The target is the guanine nucleotide exchange factor MSS4 homolog from Polyneoptera.

Target sequence: MTSQELGPIPKVSTICSLEEQVKDGKNRHLVKCQRCPSKILNPGMAVYKQVEFPLPYMKKKSDASNSTEEEVVKDYWVVDDMYHFENVGFSNTISGIKYLACADCEVGPIGWFDIAAKTSYVALSRVLHGHG

Starting minibinder sequence: QNSDKRWIIRQYGISEELFEELLSYYNELREKFGLSRREAAEEVGARFKRLLAERGREIPEDEAEHFGFDILRFAKRLQ

A model of the two together, with the target as the first chain:
């Protein structure tokens, strides 16, 4: 916070939201698909980490453009054992990674998978969190 | 569930017939031989890789592992 008009998301709100989401370094709440009722991760199954990684924007059906726009996403639920997932789809290999999607409704990318490290990164901003 | 099966078939470039064969194998390992879900998924992935190799198609280990996991996930959702 360096100015009175920093942006739409105050730092205090972000800190409180993160503390609500993380318990003992792991996801406090169920992680769910944003589009359908699918469960992705039960509580305690993933470790919170900050890693900068460019993800393509989630595709919209009506915007079938050939352009690939990306954003740098920083906040991830990290899963180093794929059997911790209740639901996830791994896309085709792209430059040493796979993109993650909801296997039930195919919305994605919701994250990325590092093939060499066998580690999945689920973007907090692309999923829902809650009691169920 | 229908979209889940179609997604797997499309993702791995296989026939529905091969999908059903490997799902049946997973269930046999679980029900007849008492393997855990993880153990059964690992065996299914290994069999998938071997079957493809017999047909002249080599796939990387991670693809085989992810296939086994996808079969596990699909089978779990049917319960």
């Amino acid at each position: 916070m360096t100015s009175q008009e920093l942006g739409p998301i105050p730092k205090v709100s972000t800190i409180c939201s993160l503390e609500e989401q993380v318990k003992d370094g792991k996801n406090r709440h169920l992680v769910k698909c944003q589009r359908c009722p699918s469960k992705i991760l039960n509580p305690g199954m993933a470790v919170y980490k900050q890693v900068e990684f460019p993800l393509p924007y989630m595709k919209k059906k009506s915007d079938a453009s050939n352009s690939t726009e990306e954003e740098v996403v920083k906040d991830y639920w990290v899963v180093d054992d794929m059997y911790h997932f209740e639901n996830v789809g791994f896309s085709n290999t792209i430059s040493g990674i796979k993109y993650l999607a909801c296997a039930d409704c195919e919305v994605g990318p919701i994250g990325w998978f590092d093939i060499a490290a066998k580690t999945s990164y689920v973007a907090l901003s692309r999923v829902l969190h809650g009691h169920g | 569930q229908n979209s889940d099966k179609r997604w797997i078939i499309r993702q791995y470039g296989i026939s529905e017939e091969l999908f059903e064969e490997l799902l049946s194998y997973y269930n046999e390992l679980r029900e007849k031989f008492g393997l855990s879900r993880r153990e059964a998924a690992e065996e299914v992935g290994a069999r998938f890789k071997r079957l493809l190799a017999e047909r002249g198609r080599e796939i990387p280990e991670d693809e085989a592992e992810h296939f086994g996991f996808d079969i596990l996930r699909f089978a779990k959702r049917l319960q």

Every structure and outcome here is a computed prediction rather than a measurement.

Our first mutant is R10→H/R77→M. Both binder arginines form salt bridges, R10 from helix 1 to the target's E106 and R77 from helix 4 to its D104. Predicted affinity decreases. Neither replacement keeps a steady contact, which suggests that these acidic loop residues favor positive partners, though we cannot divide the cost between the swaps.

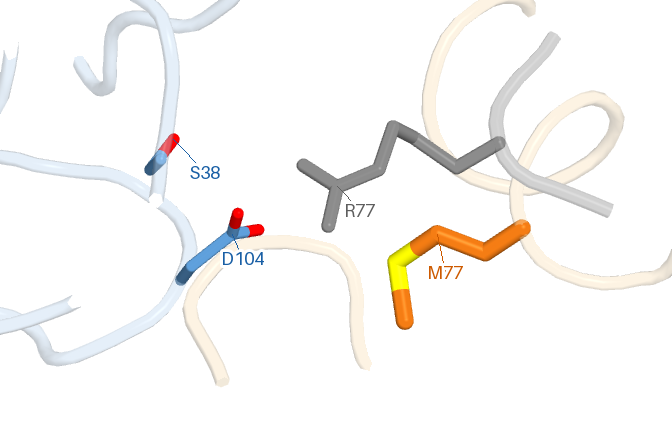
R77→M near target S38 and D104, with the old side chain gray, the new one orange and the target's residues blue. Here and below, any dashes link polar atoms that lie close in one sampled model; a bond that most other predictions lack is treated as absent in the text.

Next comes F69→Y/R77→W, both on helix 4. Binder F69 nestles among the target's M82, Y83, V88 and F90, while R77 pairs with target D104. The modelled interaction gets much weaker. Y69 no longer reaches V88, and W77 finds no lasting partner. A hydroxyl may be awkward in this greasy patch, adding to the cost of the missing salt bridge.

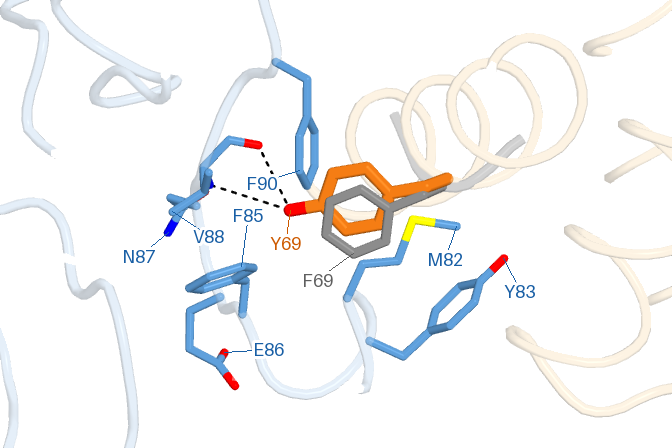
F69→Y among target M82, Y83, V88 and F90.

Now take R10→N/R38→L/D62→W. In the binder, R10 pairs with target E106, R38 on helix 3 with target D81, and D62 on helix 4 with target K98. R38 also leans on the target's Y83, and D62 on its I115. Computed binding goes down sharply. The binder cannot be placed reliably, so there are no new contacts to read, but removing so much charge pairing is a plausible cause.

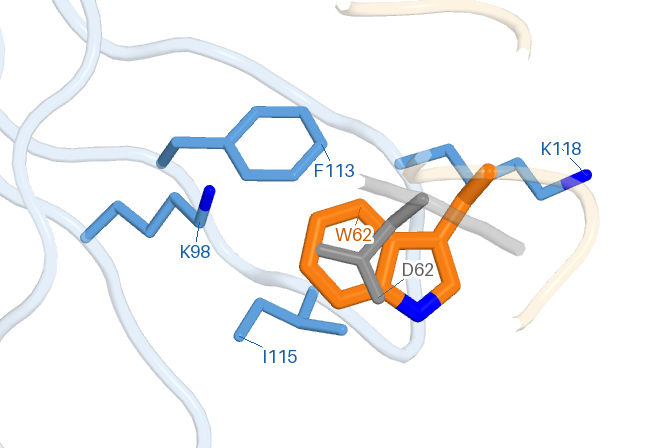
D62→W with target K98, F113, I115 and K118.

With W7→R/R38→K, we replace a helix 1 tryptophan lying against target G89, F90 and E106, along with the arginine that meets target D81 and Y83. Predicted affinity increases, and this mutant becomes the parent sequence, the one we build on. R7 rests only on E106, while K38 keeps Y83 without the D81 salt bridge. Those sparser contacts don't explain the gain, although extra positive charge near E106 might help.

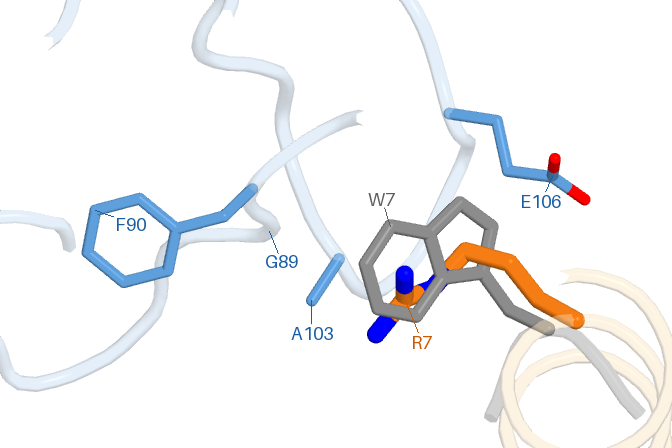
W7→R beside target G89, F90, A103 and E106.

What about D62→Y/E63→S? Binder D62 pairs with the target's K98 and touches its I115, while the neighboring E63 only grazes that lysine. The modelled interaction becomes far weaker. Y62 lies against K98 and I115 and adds a hydrogen bond to target T93, but the salt bridge is gone, and S63 remains marginal. Removing both acids beside a lysine probably costs more than the new bond repays.

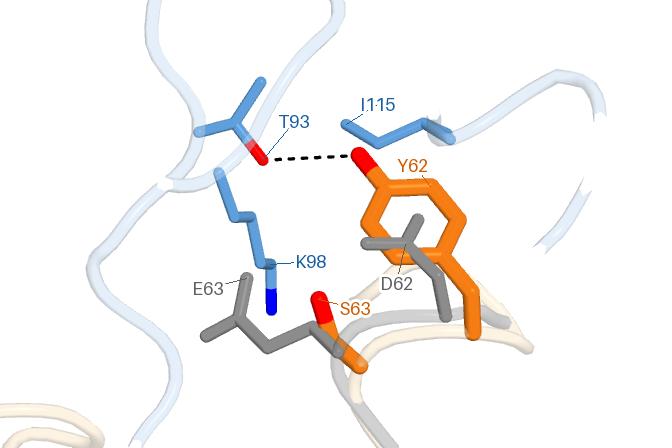
D62→Y/E63→S near target T93, K98 and I115.

On helix 1 we try D4→E/R7→W. Binder D4 sits close to a like charge, the target's D104, and R7 rests on target E106. There is a large decrease in predicted affinity. E4 has no stable contact, and the restored tryptophan still touches E106. This fits a preference for positive charge at position 7, though the longer acid at position 4 could share the blame.

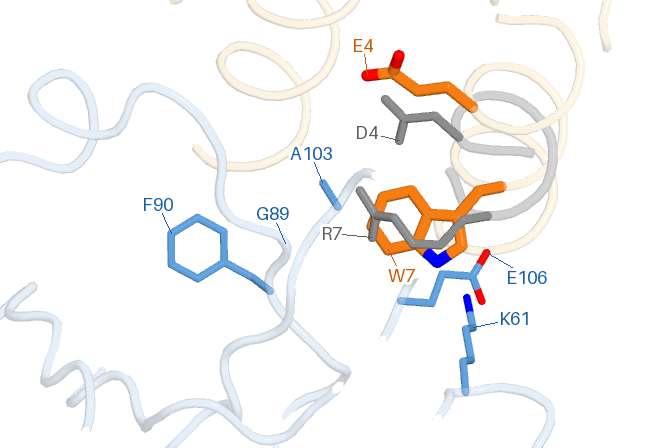
D4→E/R7→W with target K61, G89, F90, A103 and E106.

Consider R7→F/H66→F/R73→K, where binder R7 again starts against target E106. On helix 4, H66 tucks among target M82, F90, K98 and F113, hydrogen bonding to the lysine. R73 lies along target N87 and A103 and bonds to the backbone of target V88.

Computed binding goes down steeply. F66 keeps the histidine's neighbors but not its hydrogen bond, F7 hardly reaches E106, and K73 bonds to the target backbone at F85. Binder D62 also lets go of K98 and I115, so disrupted polar contacts around K98 may be part of the cause.

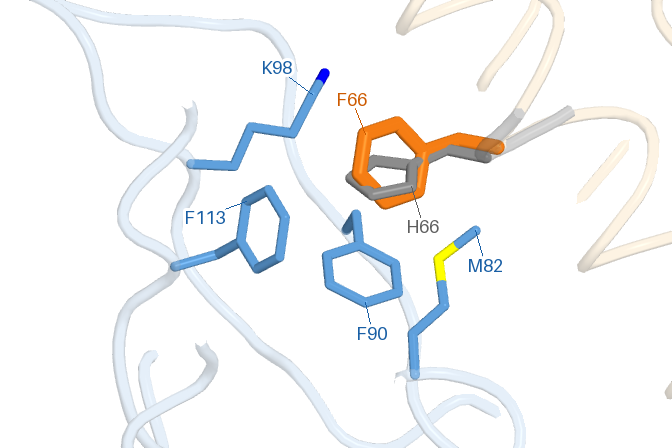
H66→F among target M82, F90, K98 and F113.

The mutant H66→L/R73→Y revisits the histidine bonded to target K98 and the arginine bonded to the target backbone at V88. Predicted affinity decreases greatly, and no dependable arrangement of the complex emerges. We can only infer why: a leucine side chain cannot hydrogen bond, and tyrosine lacks arginine's charge and flexibility.

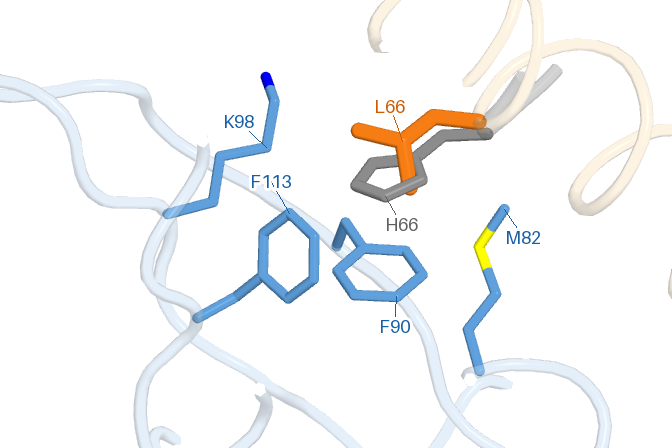
H66→L with target M82, F90, K98 and F113.

In D62→M/E63→D/H66→N, the swaps surround target K98, which binder D62 pairs with, E63 brushes and H66 hydrogen bonds to. The modelled interaction gets weaker. M62 settles against target F113, I115 and K118, while D63 takes over the salt bridge. N66 keeps the hydrogen bond and touches target F90, but loses M82 and F113. Since K98 still has polar partners, the missing bulk of the histidine ring may matter.

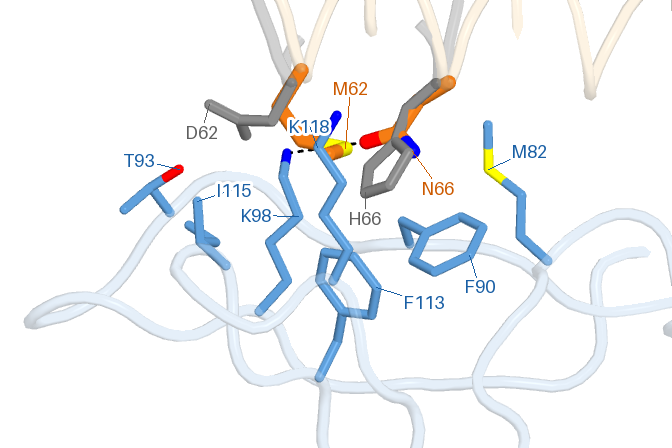
D62→M/H66→N amid target M82, F90, K98, F113, I115 and K118.

Then we have R7→Y/F69→M, changing the arginine against target E106 and the ring among target M82, Y83, V88 and F90. Computed binding goes down a long way, even though binder K38 picks up a salt bridge to target D81. Y7 shifts to target A103, and M69 loses V88. A flexible methionine probably fills this patch less well, and the lost charge at position 7 may compound that.

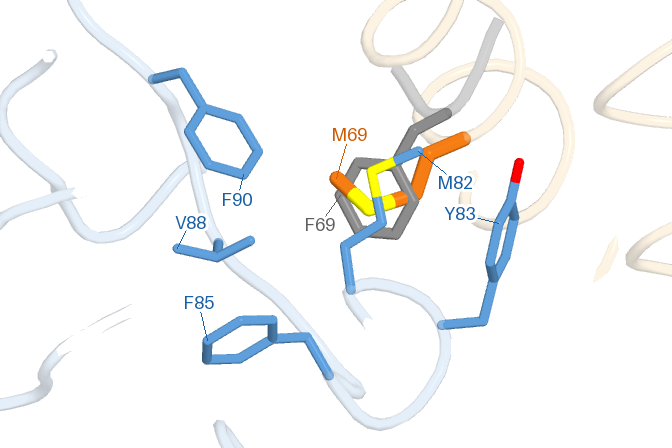
F69→M among target M82, Y83, F85, V88 and F90.

R7→L/Q11→S/F69→W alters those same positions plus Q11, which reaches from helix 1 to hydrogen bond with the target backbone at F90. Here predicted affinity decreases markedly. W69 keeps the old ring's partners, adds target F85 and bonds to the backbone of target V88. On helix 1, however, L7 only skims target E106, S11 has no steady partner, and R10 loses its salt bridge. That loosening may outweigh the added contacts, or tryptophan may simply be too bulky.

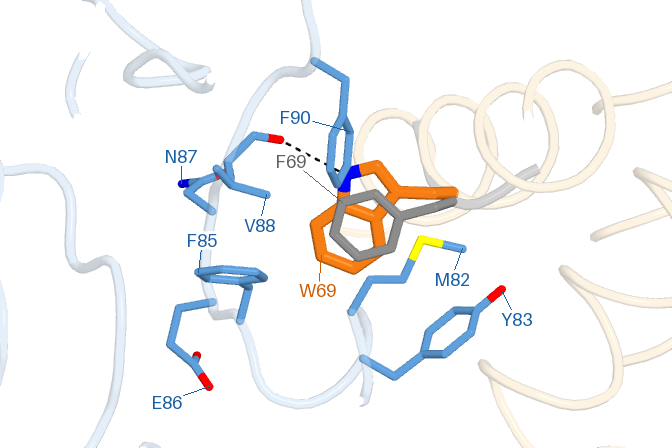
F69→W with target M82, Y83, F85, V88 and F90.

Our next mutant, Q11→Y/E63→G, replaces the glutamine bonded to target F90's backbone and the glutamate at the edge of target K98. The modelled interaction weakens. Y11 lies on target F90 and S91 and bonds to the S91 backbone, while G63 remains peripheral. The contacts don't account for the loss, but glycine may destabilize helix 4.

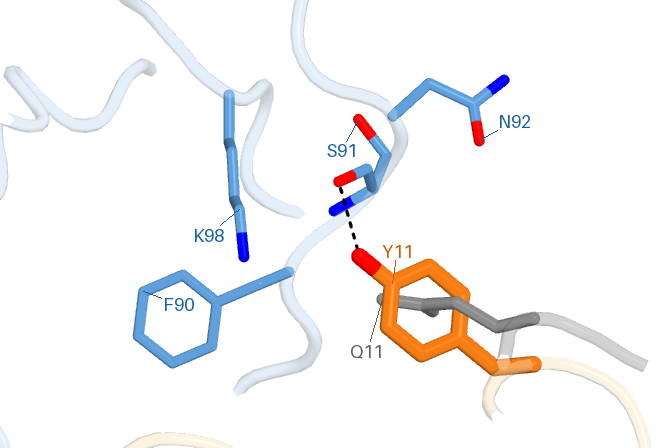
Q11→Y near target F90, S91, N92 and K98.

With D62→N/H66→L, we change both the acid that pairs with target K98 and the ring that hydrogen bonds to it. Computed binding goes down. N62 retains only target I115, and L66 loses the hydrogen bond and target F113. Elsewhere, binder E63 now pairs with K98 and Q11 bonds to target N92, apparently without making up the difference.

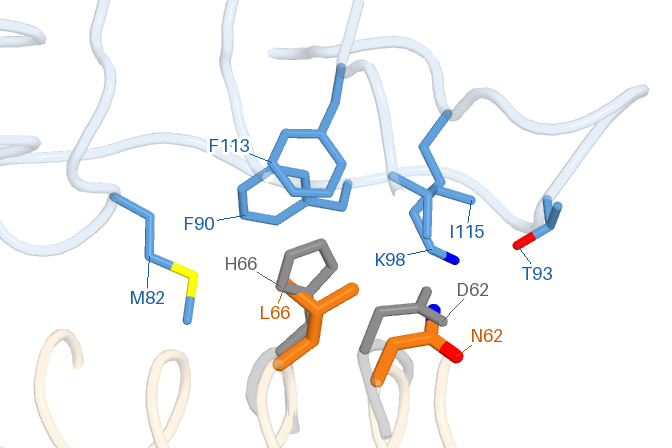
D62→N/H66→L amid target M82, F90, T93, K98, F113 and I115.

Now look at E65→D/R73→K, where each swap preserves charge. Binder E65, on helix 4, pairs with target K118, and R73 contacts target N87, V88 and A103. Predicted affinity is essentially unchanged, and we keep the parent sequence. D65 only brushes target M82, Y83 and K118, while K73 bonds to the target backbone at F85 and E86.

Elsewhere, binder K38 gains its salt bridge to target D81, R10 loses its own to target E106, and D4 no longer crowds target D104. These gains and losses may roughly cancel.

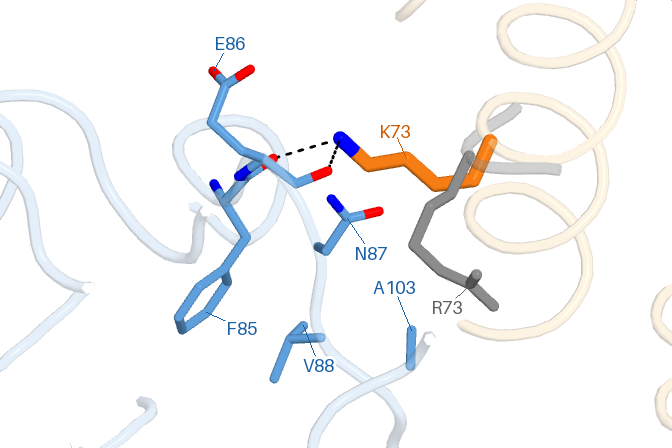
R73→K beside target F85, E86, N87, V88 and A103.

E42→F/H66→Q combines a helix 3 position that scarcely meets target Y83 with the histidine among target M82, F90, K98 and F113. The modelled interaction gets much weaker. F42 makes no lasting contact, and Q66 keeps the hydrogen bond but loses F113, while binder K38 gains its pairing with target D81. A hydrogen bond alone seems insufficient at position 66, although an unpartnered phenylalanine could carry its own cost.

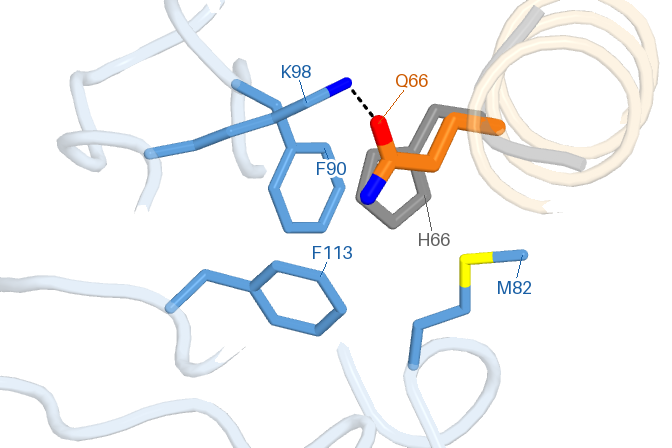
H66→Q among target M82, F90, K98 and F113.

In R10→K/E65→V, both original residues make salt bridges, R10 to target E106 and E65 to target K118. Predicted affinity decreases. K10 holds no steady contact despite its charge, and V65 touches target M82 instead of K118. Lysine may lack the reach or the broad charged tip needed here, and valine cannot replace a charge pair.

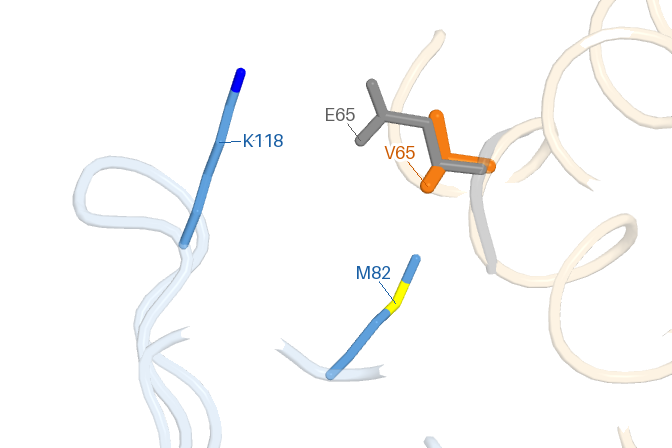
E65→V near target M82 and K118.

Take R10→Y/E61→K next. Binder R10 pairs with target E106, whereas E61 on helix 4 has no regular partner. Down goes computed binding. Neither new side chain engages the target steadily, so the lost salt bridge is the simplest explanation, though reversing the charge at position 61 could also contribute.

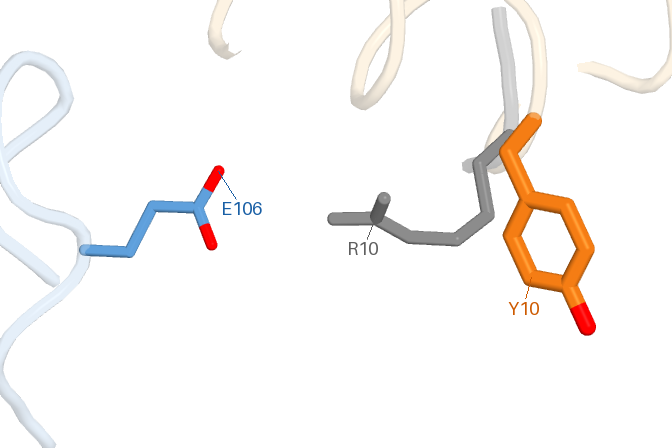
R10→Y beside target E106.

The mutant D4→N/E63→D changes the aspartate near the target's like-charged D104 and the glutamate that grazes target K98. The modelled interaction gets stronger, making this the new parent sequence. N4 lightly touches target A103 and D104, and D63 forms a salt bridge with K98, this time with binder D62 and H66 still in place. Reduced repulsion and a better positioned acid may both help, but we cannot separate them.

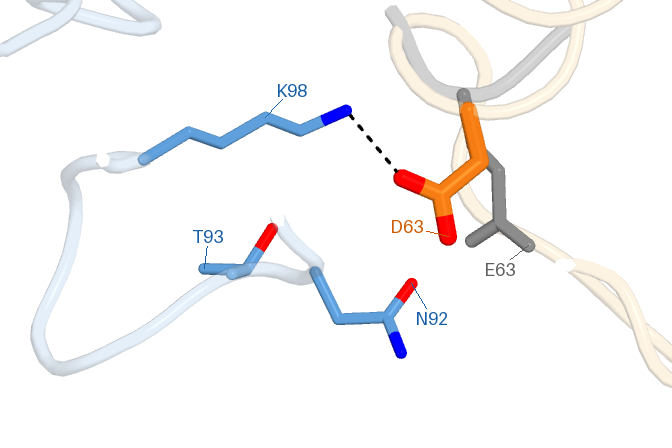
E63→D near target N92, T93 and K98.

From there we try N4→V/L72→Y/R77→K. Binder N4 skims target A103 and D104, L72 on helix 4 rests on target Y83, and R77 now bonds to target N87 as well as pairing with D104. Computed binding goes up, and these swaps are kept. V4 stays peripheral, Y72 lies against Y83, and K77 keeps the salt bridge without the N87 bond. Binder D62 also gains a hydrogen bond to target T93. Contact between the tyrosine rings is a plausible benefit, but no swap is tested alone.

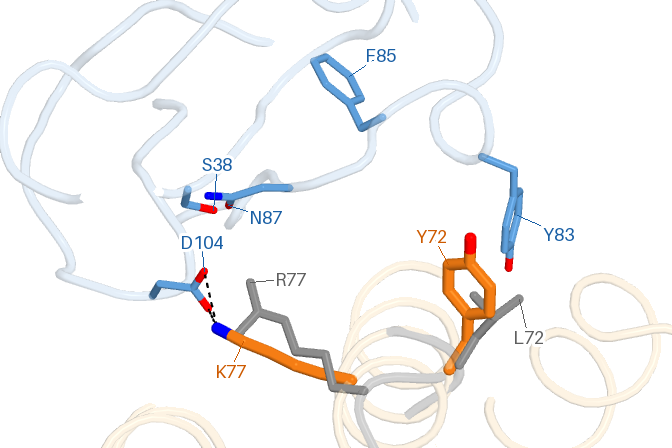
L72→Y/R77→K with target S38, Y83, F85, N87 and D104.

That mutant is our best overall. It differs from the start by D4→V/W7→R/R38→K/E63→D/L72→Y/R77→K, with far higher predicted affinity and a confidently modelled interface.

Final sequence: QNSVKRRIIRQYGISEELFEELLSYYNELREKFGLSRKEAAEEVGARFKRLLAERGREIPEDDAEHFGFDIYRFAKKLQ

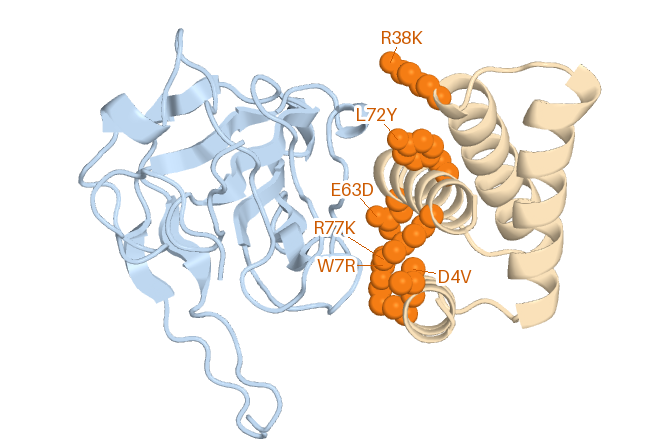
The whole final complex, with the target pale blue, the binder pale orange and the side chains that differ from the start as orange spheres.

So what does this target want? Since the swaps always come in groups, each preference is an inference. The predictions favor a core carried by binder helix 4, with phenylalanine at 69 against target M82, Y83, V88 and F90. Beside it they favor histidine at 66, the only residue tried there that both touches target F113 and hydrogen bonds to target K98. Binder A41 and Y72 flank the target's Y83.

Around that core, the predictions favor complementary charges. Aspartates at binder positions 62 and 63 face target K98, and glutamate at 65 faces target K118. Arginines at 7 and 10 meet target E106, lysine at 38 meets target D81, and positive side chains at 73 and 77 meet target D104. Binder Q11 and R73 add hydrogen bonds to the target's backbone, and position 4 appears better left uncharged.

The predictions argue against replacing binder H66 or F69, putting glycine in helix 4, or trading salt bridges for greasy or aromatic side chains, even when those make new contacts.